Designing a minibinder for an F5/8 type C domain

A phenylalanine sits in a loop of this target, directly after an aspartate and an asparagine, putting a greasy ring beside two hydrogen-bonding side chains. The target is an F5/8 type C domain-containing protein from Palpitomonas bilix, possibly just one domain of it, and the binder is a helical protein of 94 residues. Every structure here, and every verdict on binding, comes from computation rather than measurement.

Target sequence: MTDLAEASAGGSIVMATSSDPRHPPQNIIDGHENTFWLTTGLFPQEFIIAMPQTVKLSVVKTYTVNVKKLEFECCDGAQPVNFERVFEHVSTSDQGGKIQREVHKMTARQCKFLRFTITAAFDNFAAVHMIKVEGTPA

Starting binder: GVSEEILEELLEEVLEIIRKELGDVSEIEEELREAISEIPEASDARRERIVGDIYRAIFVLASDKGMPDLDVMALRDEIAELMISKGLLPPRSQ

Here is the predicted structure of the unmutated complex.
């Protein structure tokens, strides 16, 4: 299954609450685990991924650093509005500062826009290396 | 207050801690100097955030040098202990 959130598949970052020029939010979907979006400023921090088409989404994989609390929401309209909560994840360990690799399985639902919100971090910054999704075209 | 001599000692020691693991620190030296210069006017909470800012700088430098697996958090902890030893942060309480 092709990751429709990835930039090469037509995914795009339509919003992020902060941007460091050398570590911009587009790094989240560039398909490279060694690049990352680096937060600048206070929490909460969020970003929105637009997929090229609606997907019946069932798995979200996240590759992050210093994230303590992460919320995921999605919506399937033409615009990134009216988001619905899908899950919240609370990490109990900062993994010694290494990449936190999480797999979130969920009841399949239609999503076009994906919103991730970092509501708490283990330090005064967080990094998001990659978001991958699994599902079927709606 | 905090003397200029203590701040210069801290900066030199922090840079050496980083240099030992990452080599050339010139990319972050001015950023660290600026962060350390804020310490005299900073509360304990602000000083903890300054440690976090130094940690972020090391994290970025390690990634830029292709060393994302370096234990950067251990370097942060070493720097925090250094600040404690100089009386710039309270001793750890647990």
């Amino acid at each position: 299954m092709t990751d429709l959130a990835e930039a090469s598949a037509g995914g795009s970052i339509v919003m992020a609450t902060s941007s460091d020029p050398r570590h911009p939010p587009q790094n989240i979907i560039d398909g490279h685990e060694n690049t990352f979006w680096l937060t600048t400023g206070l929490f909460p921090q969020e970003f929105i991924i637009a997929m090229p088409q609606t997907v019946k989404l069932s798995v979200v994989k996240t590759y992050t650093v210093n994230v303590k609390k992460l919320e995921f929401e999605c919506c399937d309209g033409a615009q990134p509005v009216n988001f619905e909560r899908v899950f919240e994840h609370v990490s109990t360990s900062d993994q010694g500062g290494k990449i936190q690799r999480e797999v979130h399985k969920m009841t399949a639902r239609q999503c076009k826009f994906l919103r991730f919100t970092i509501t708490a971090a283990f330090d005064n910054f967080a990094a998001v290396h990659m978001i991958k999704v699994e599902g079927t075209p709606a | 207050g905090v003397s200029e001599e203590i701040l210069e000692e801290l900066l030199e020691e922090v840079l050496e801690i980083i240099r030992k693991e990452l080599g050339d620190v010139s990319e972050i030296e001015e950023e660290l100097r600026e962060a350390i210069s804020e310490i005299p006017e900073a509360s304990d909470a602000r000083r903890e955030r300054i440690v976090g800012d130094i940690y972020r700088a090391i994290f970025v430098l390690a990634s830029d040098k292709g060393m994302p697996d370096l234990d950067v958090m251990a370097l942060r902890d070493e720097i925090a202990e250094l600040m404690i030893s100089k009386g710039l942060l309270p001793p750890r309480s647990q």

That phenylalanine is the target's F125. The binder lays its third helix across it, while the following loop and fourth helix reach toward target residues D94 to K98. All substitutions are in the binder, and each mutant is compared with the parent sequence, meaning the best design so far.

Is D71->L deleterious to binding? Yes, it is predicted to be severely so. The loop aspartate only grazes target G96 and K98. Leucine finds no lasting contact, and binder M73 loses its packing on target D94. This spot may prefer a polar side chain.

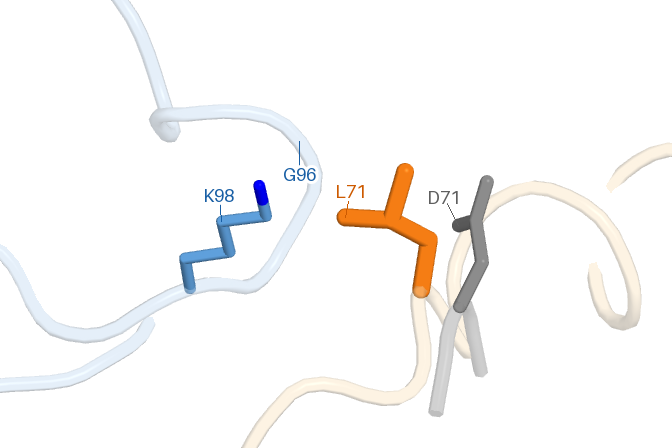
D71->L near target G96 and K98, with the old side chain in gray, the new one in orange and target residues in blue. Each close-up shows one of several predicted models, with close polar atoms joined by dashes; a bond that most other predictions lack is treated as absent in the text.

Do Y55->F, D69->T and L70->K together make a weaker binder? Yes, a much weaker one in the model. On the third helix, Y55 hydrogen-bonds to target N66 and packs on D123 and F125; phenylalanine lacks the hydroxyl and hardly reaches them. The new loop residues lean on target I99 and K98, but the backbone hydrogen bonds to K98 disappear. Binder D64 gains a hydrogen bond to target H23, while M73 loses its packing. No single substitution can be blamed.

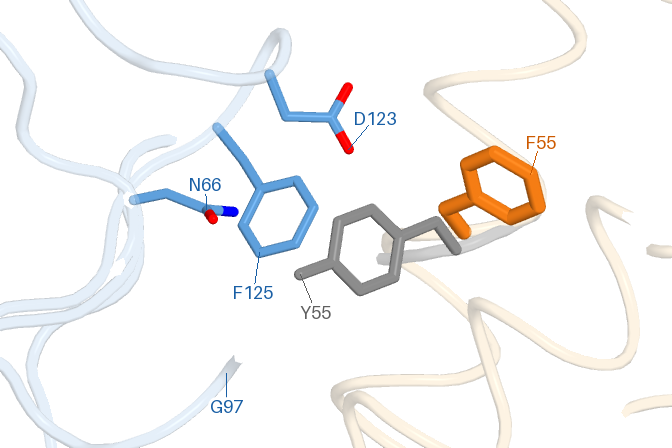
Y55->F among target N66, D123 and F125.

Does binding get worse or better with Y55->N? Most likely neither, by the prediction. Asparagine trades the tyrosine's contacts for a hydrogen bond to target D123. Binder R56 gains a salt bridge to target D20, V72 a backbone hydrogen bond to G96, and R76 packing on D123, while the salt bridge from binder D64 to target R22 goes. Gains and losses seem to cancel, and the parent sequence stays.

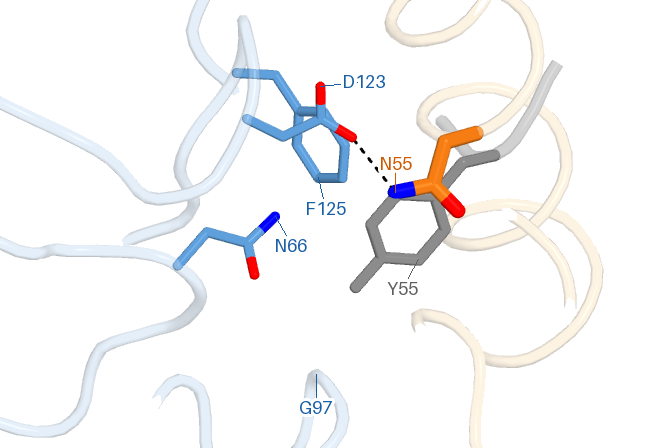
Y55->N beside target N66, D123 and F125.

Would Y55->N, R56->Q and P68->Q hurt how the binder sticks? No, they are predicted to help. N55 hydrogen-bonds to target D123 and packs on F125, Q56 keeps the arginine's packing on target L38 and F125, and Q68 brushes K98 from the loop, where proline had no stable contact. The new contacts of binder V72 and R76 appear again. Since Y55->N alone is neutral, the gain presumably needs one or both glutamines. All three substitutions enter the parent sequence.

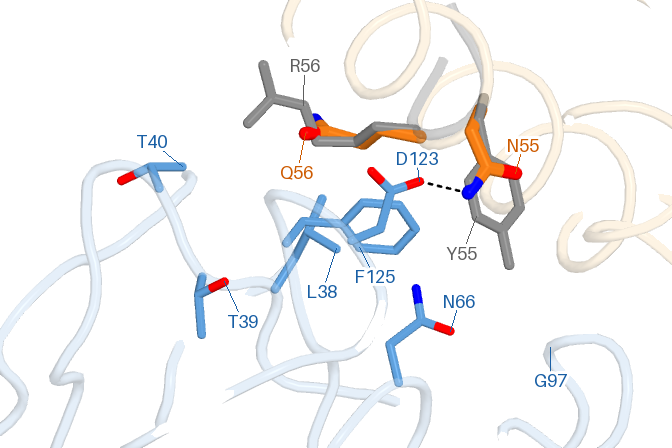
Y55->N and R56->Q with target L38, N66, D123 and F125.

Is D69->E deleterious? Yes, strongly, according to the prediction. Both acids only skim target K98 from the loop, so the contacts leave the loss unexplained.

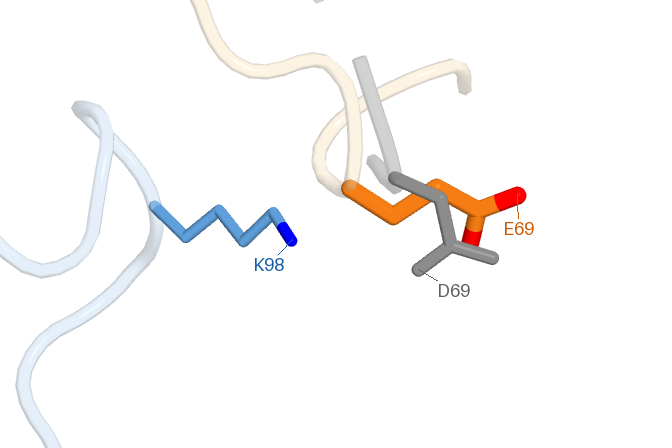
D69->E next to target K98.

Do G52->S, Q68->M and D69->E weaken the binder? Yes, they are expected to weaken it greatly. G52, on the third helix, lies close to target D123, N124 and F125, and the two loop residues lightly touch K98. The mutant cannot be placed reliably on the target. Serine might crowd its neighbors, but D69->E is damaging enough alone.

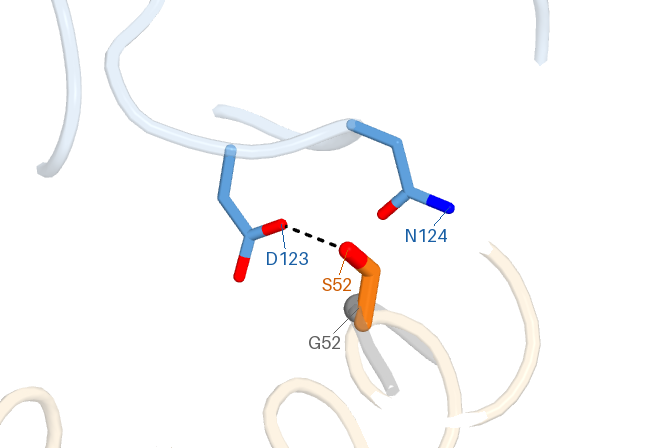
G52->S facing target D123 and N124.

Is binding worse or better with F59->V, D64->S and R76->K? Far worse, the model says, and it settles on no dependable complex. In the parent sequence, F59 reaches from the third helix into a hydrophobic patch of target F36, L38, V65, F125 and A127. R76, on the fourth helix, pairs with target D123, while D64 has no steady partner. Valine probably underfills the patch, though its effect is not isolated.

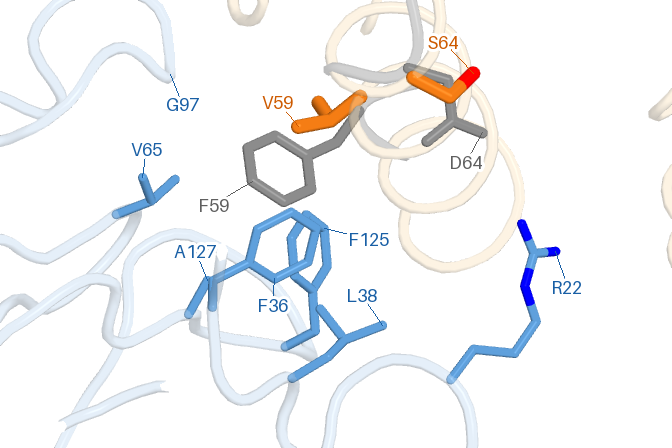
F59->V and D64->S, overlaid on the parent's pose, with target R22, F36, L38 and F125.

Would L70->K hurt? Yes, it is predicted to hurt badly, leaving the binder's position uncertain. The leucine makes only glancing contact with target G96 and K98. A positive charge near K98 may be unwelcome, or leucine may support the binder's own loop.

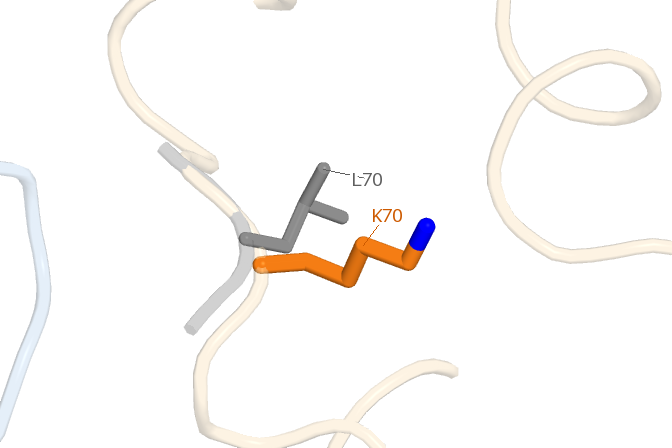
L70->K, with no target residue near enough to be drawn.

Is Q56->H deleterious? Yes, the computed loss is large, and no clear binding mode emerges. Glutamine packs on target L38 and F125, as arginine did. Both are flexible, so perhaps a rigid ring cannot follow the same path.

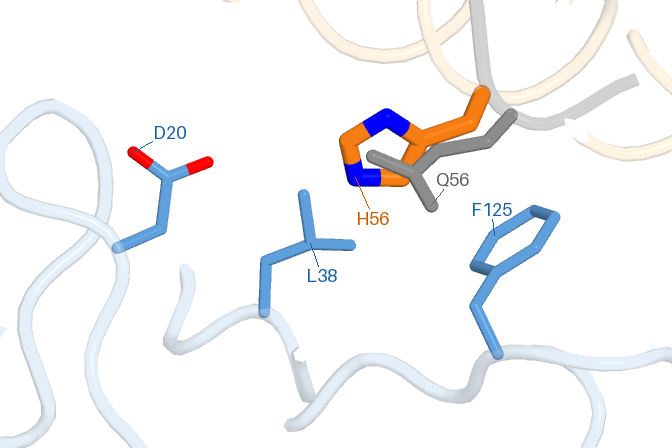
Q56->H near target D20, L38 and F125.

Do I36->L, F59->Y and V60->Y make a weaker binder? Yes, much weaker by prediction, with no trustworthy placement. I36, on the second helix, has no regular target contact, whereas F59 fills the hydrophobic patch and V60 rests on target H23. Two bulkier neighbors could crowd the interface, but the three effects cannot be separated.

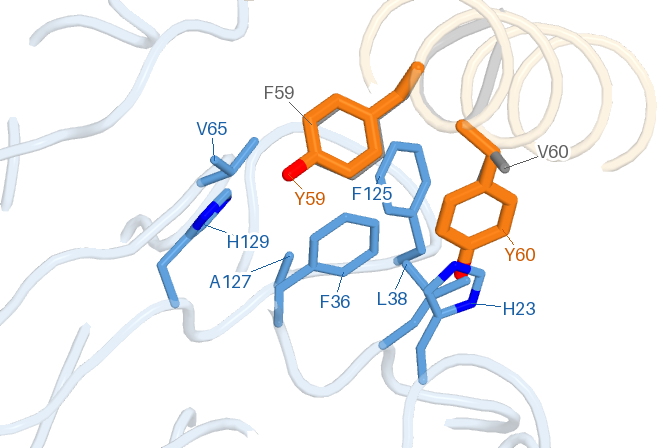
F59->Y and V60->Y, overlaid on the parent's pose, with target H23, F36, F125 and H129.

Does binding get worse or better with N55->L, F59->Y and L70->F? Much worse, the calculation suggests, and the complex is left unresolved. Leucine cannot make N55's hydrogen bond to target D123, tyrosine brings a hydroxyl to the hydrophobic patch, and phenylalanine enlarges a loop residue at the interface's edge. Any of these could contribute.

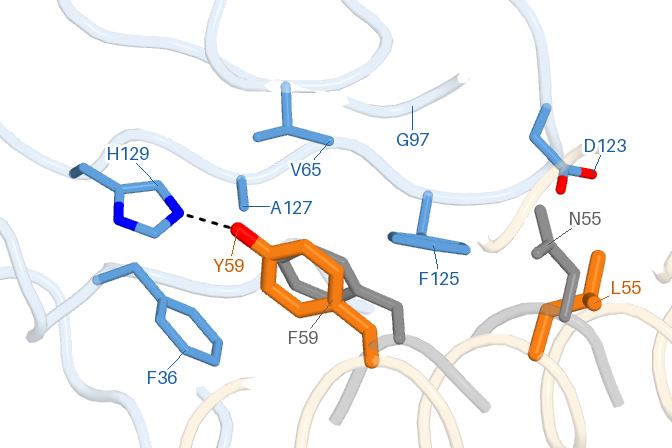
F59->Y and N55->L with target F36, V65, D123 and F125.

Would D71->I hurt? Yes, it is expected to hurt a great deal, and the model cannot confidently dock the mutant. The aspartate only brushes target G96, but a second hydrophobic replacement faring poorly suggests that this loop position needs polarity.

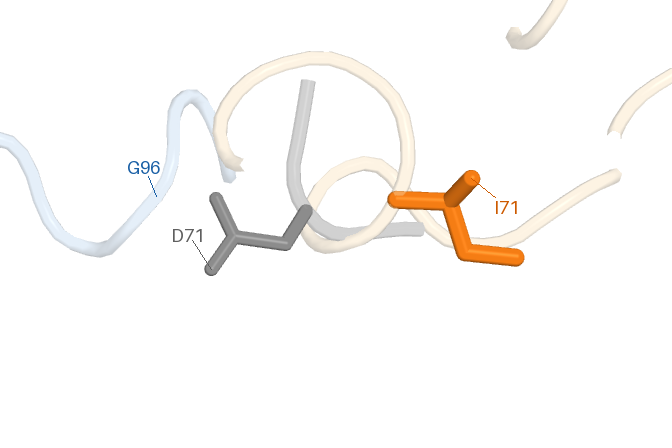
D71->I, overlaid on the parent's pose, beside target G96.

Is D53->E deleterious? Yes, it is predicted to weaken binding. From the third helix, aspartate hydrogen-bonds to target N124, which glutamate scarcely touches. The charge is unchanged, so the extra carbon probably puts the carboxylate out of register.

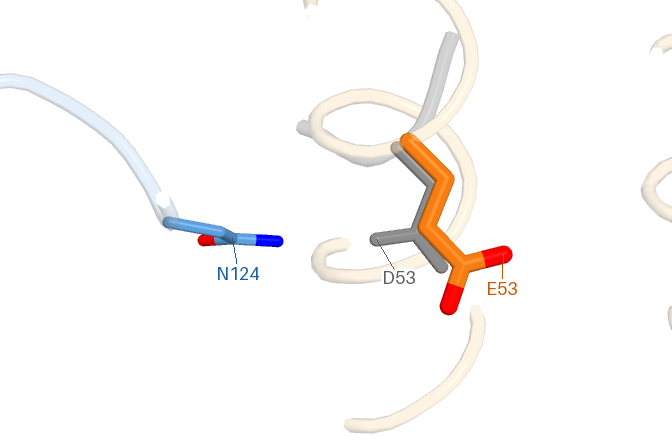
D53->E beside target N124.

Does M73->E make a weaker binder? Yes, far weaker in the model, with no convincing bound arrangement. Methionine packs from the fourth helix onto target D94 and G96. Glutamate would put one negative charge against another, a likely source of repulsion.

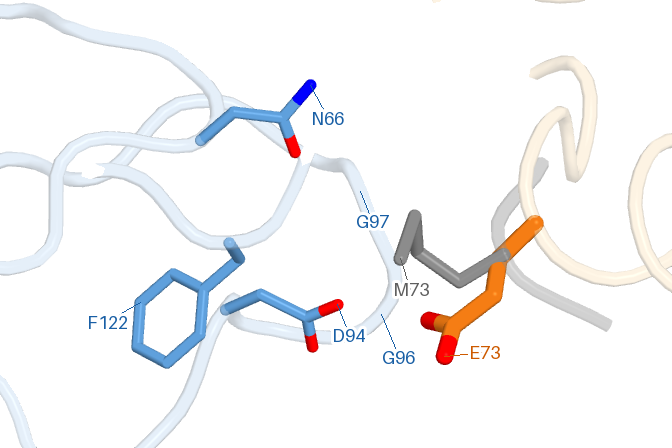
M73->E near target D94, G96 and F122.

Is binding worse or better with D71->N? Better, the prediction says. Asparagine packs on target G96, which aspartate only grazed. It keeps the size and polarity but drops the charge, which may let it sit closer, and this fits the poor showing of leucine and isoleucine. N71 joins the parent sequence.

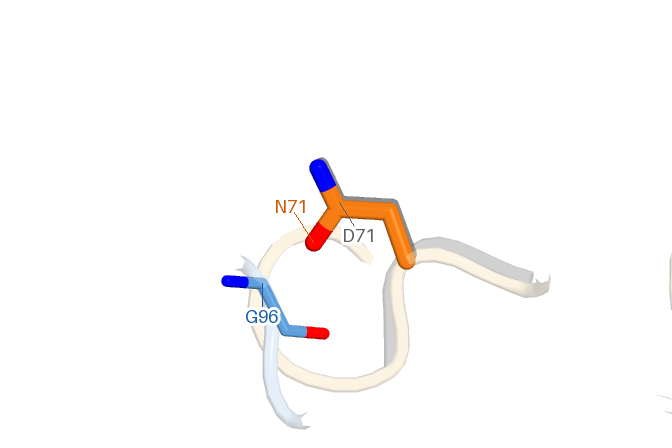
D71->N beside target G96.

Would V72->T hurt? No, it is predicted to help. At the start of the fourth helix, both residues make the same backbone hydrogen bond to target G96. Binder Q68 gains a hydrogen bond to the backbone of target N34, while D69 loses its backbone bond to K98. Threonine adds a hydroxyl to a valine-like shape and may resettle the loop, though its own contacts do not explain the gain. T72 is carried forward.

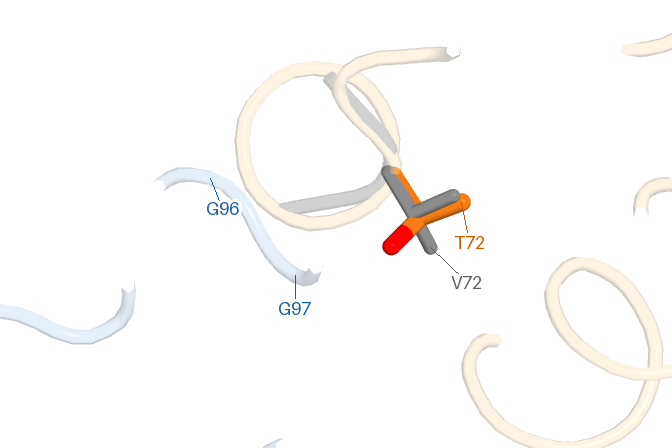
V72->T with target G96 and G97.

Are D53->K, F59->Y and D69->Y deleterious? Yes, the model ranks them below the parent sequence. Lysine loses the hydrogen bond to target N124. Y59 gains one to target H129 but no longer packs on L38 or A127. Y69, like the aspartate, just skims target K98, and binder Q68 loses its bond to N34. The new hydrogen bond apparently cannot offset the combined losses.

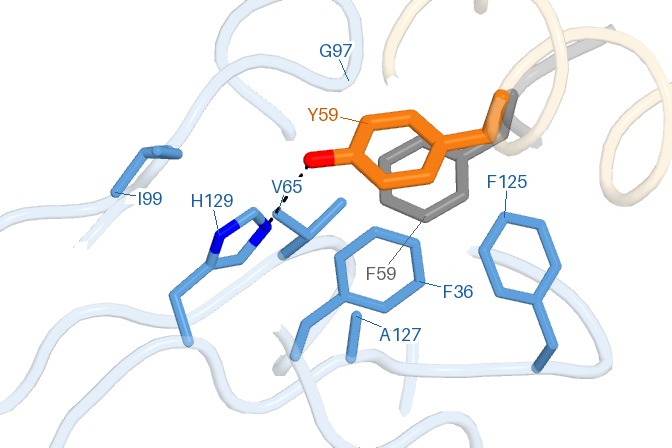
F59->Y among target F36, V65, F125 and H129.

The best design carries Y55->N, R56->Q, P68->Q, D71->N and V72->T. It is predicted to bind far better than the starting binder, with a confidently modelled interface.

Final binder: GVSEEILEELLEEVLEIIRKELGDVSEIEEELREAISEIPEASDARRERIVGDINQAIFVLASDKGMQDLNTMALRDEIAELMISKGLLPPRSQ

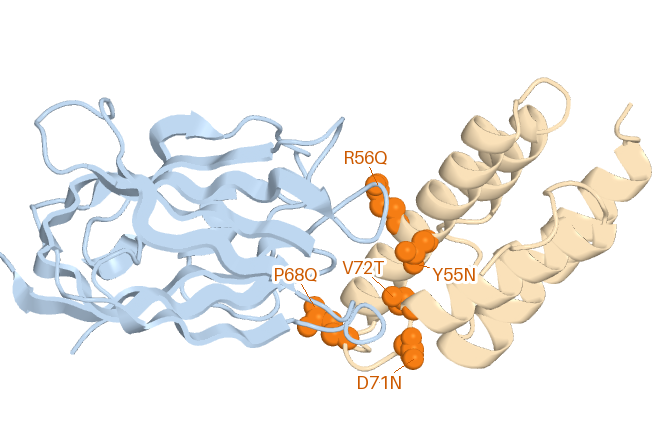
The final complex, with the target in pale blue, the binder in pale orange and the substituted side chains as orange spheres.

The predictions favor a binder with F59 in the target's hydrophobic patch, flanked by flexible Q56 on target L38 and F125, V60 on H23 and S63 on F36. Polar contacts surround this center: binder D53 and the R49 backbone to target N124, N55 and R76 to D123, D64 to R22, and Q68 to the N34 backbone. At target G96, they favor neutral, polar N71 and T72 alongside an uncharged M73, with backbone hydrogen bonds from 72 and 73.

They disfavor, in the binder, longer acids at 53 and 69, histidine at 56, lysine at 70, hydrophobic side chains at 71 and glutamate at 73. Every mutant that replaces F59 is also predicted to bind worse, although always in company with other substitutions.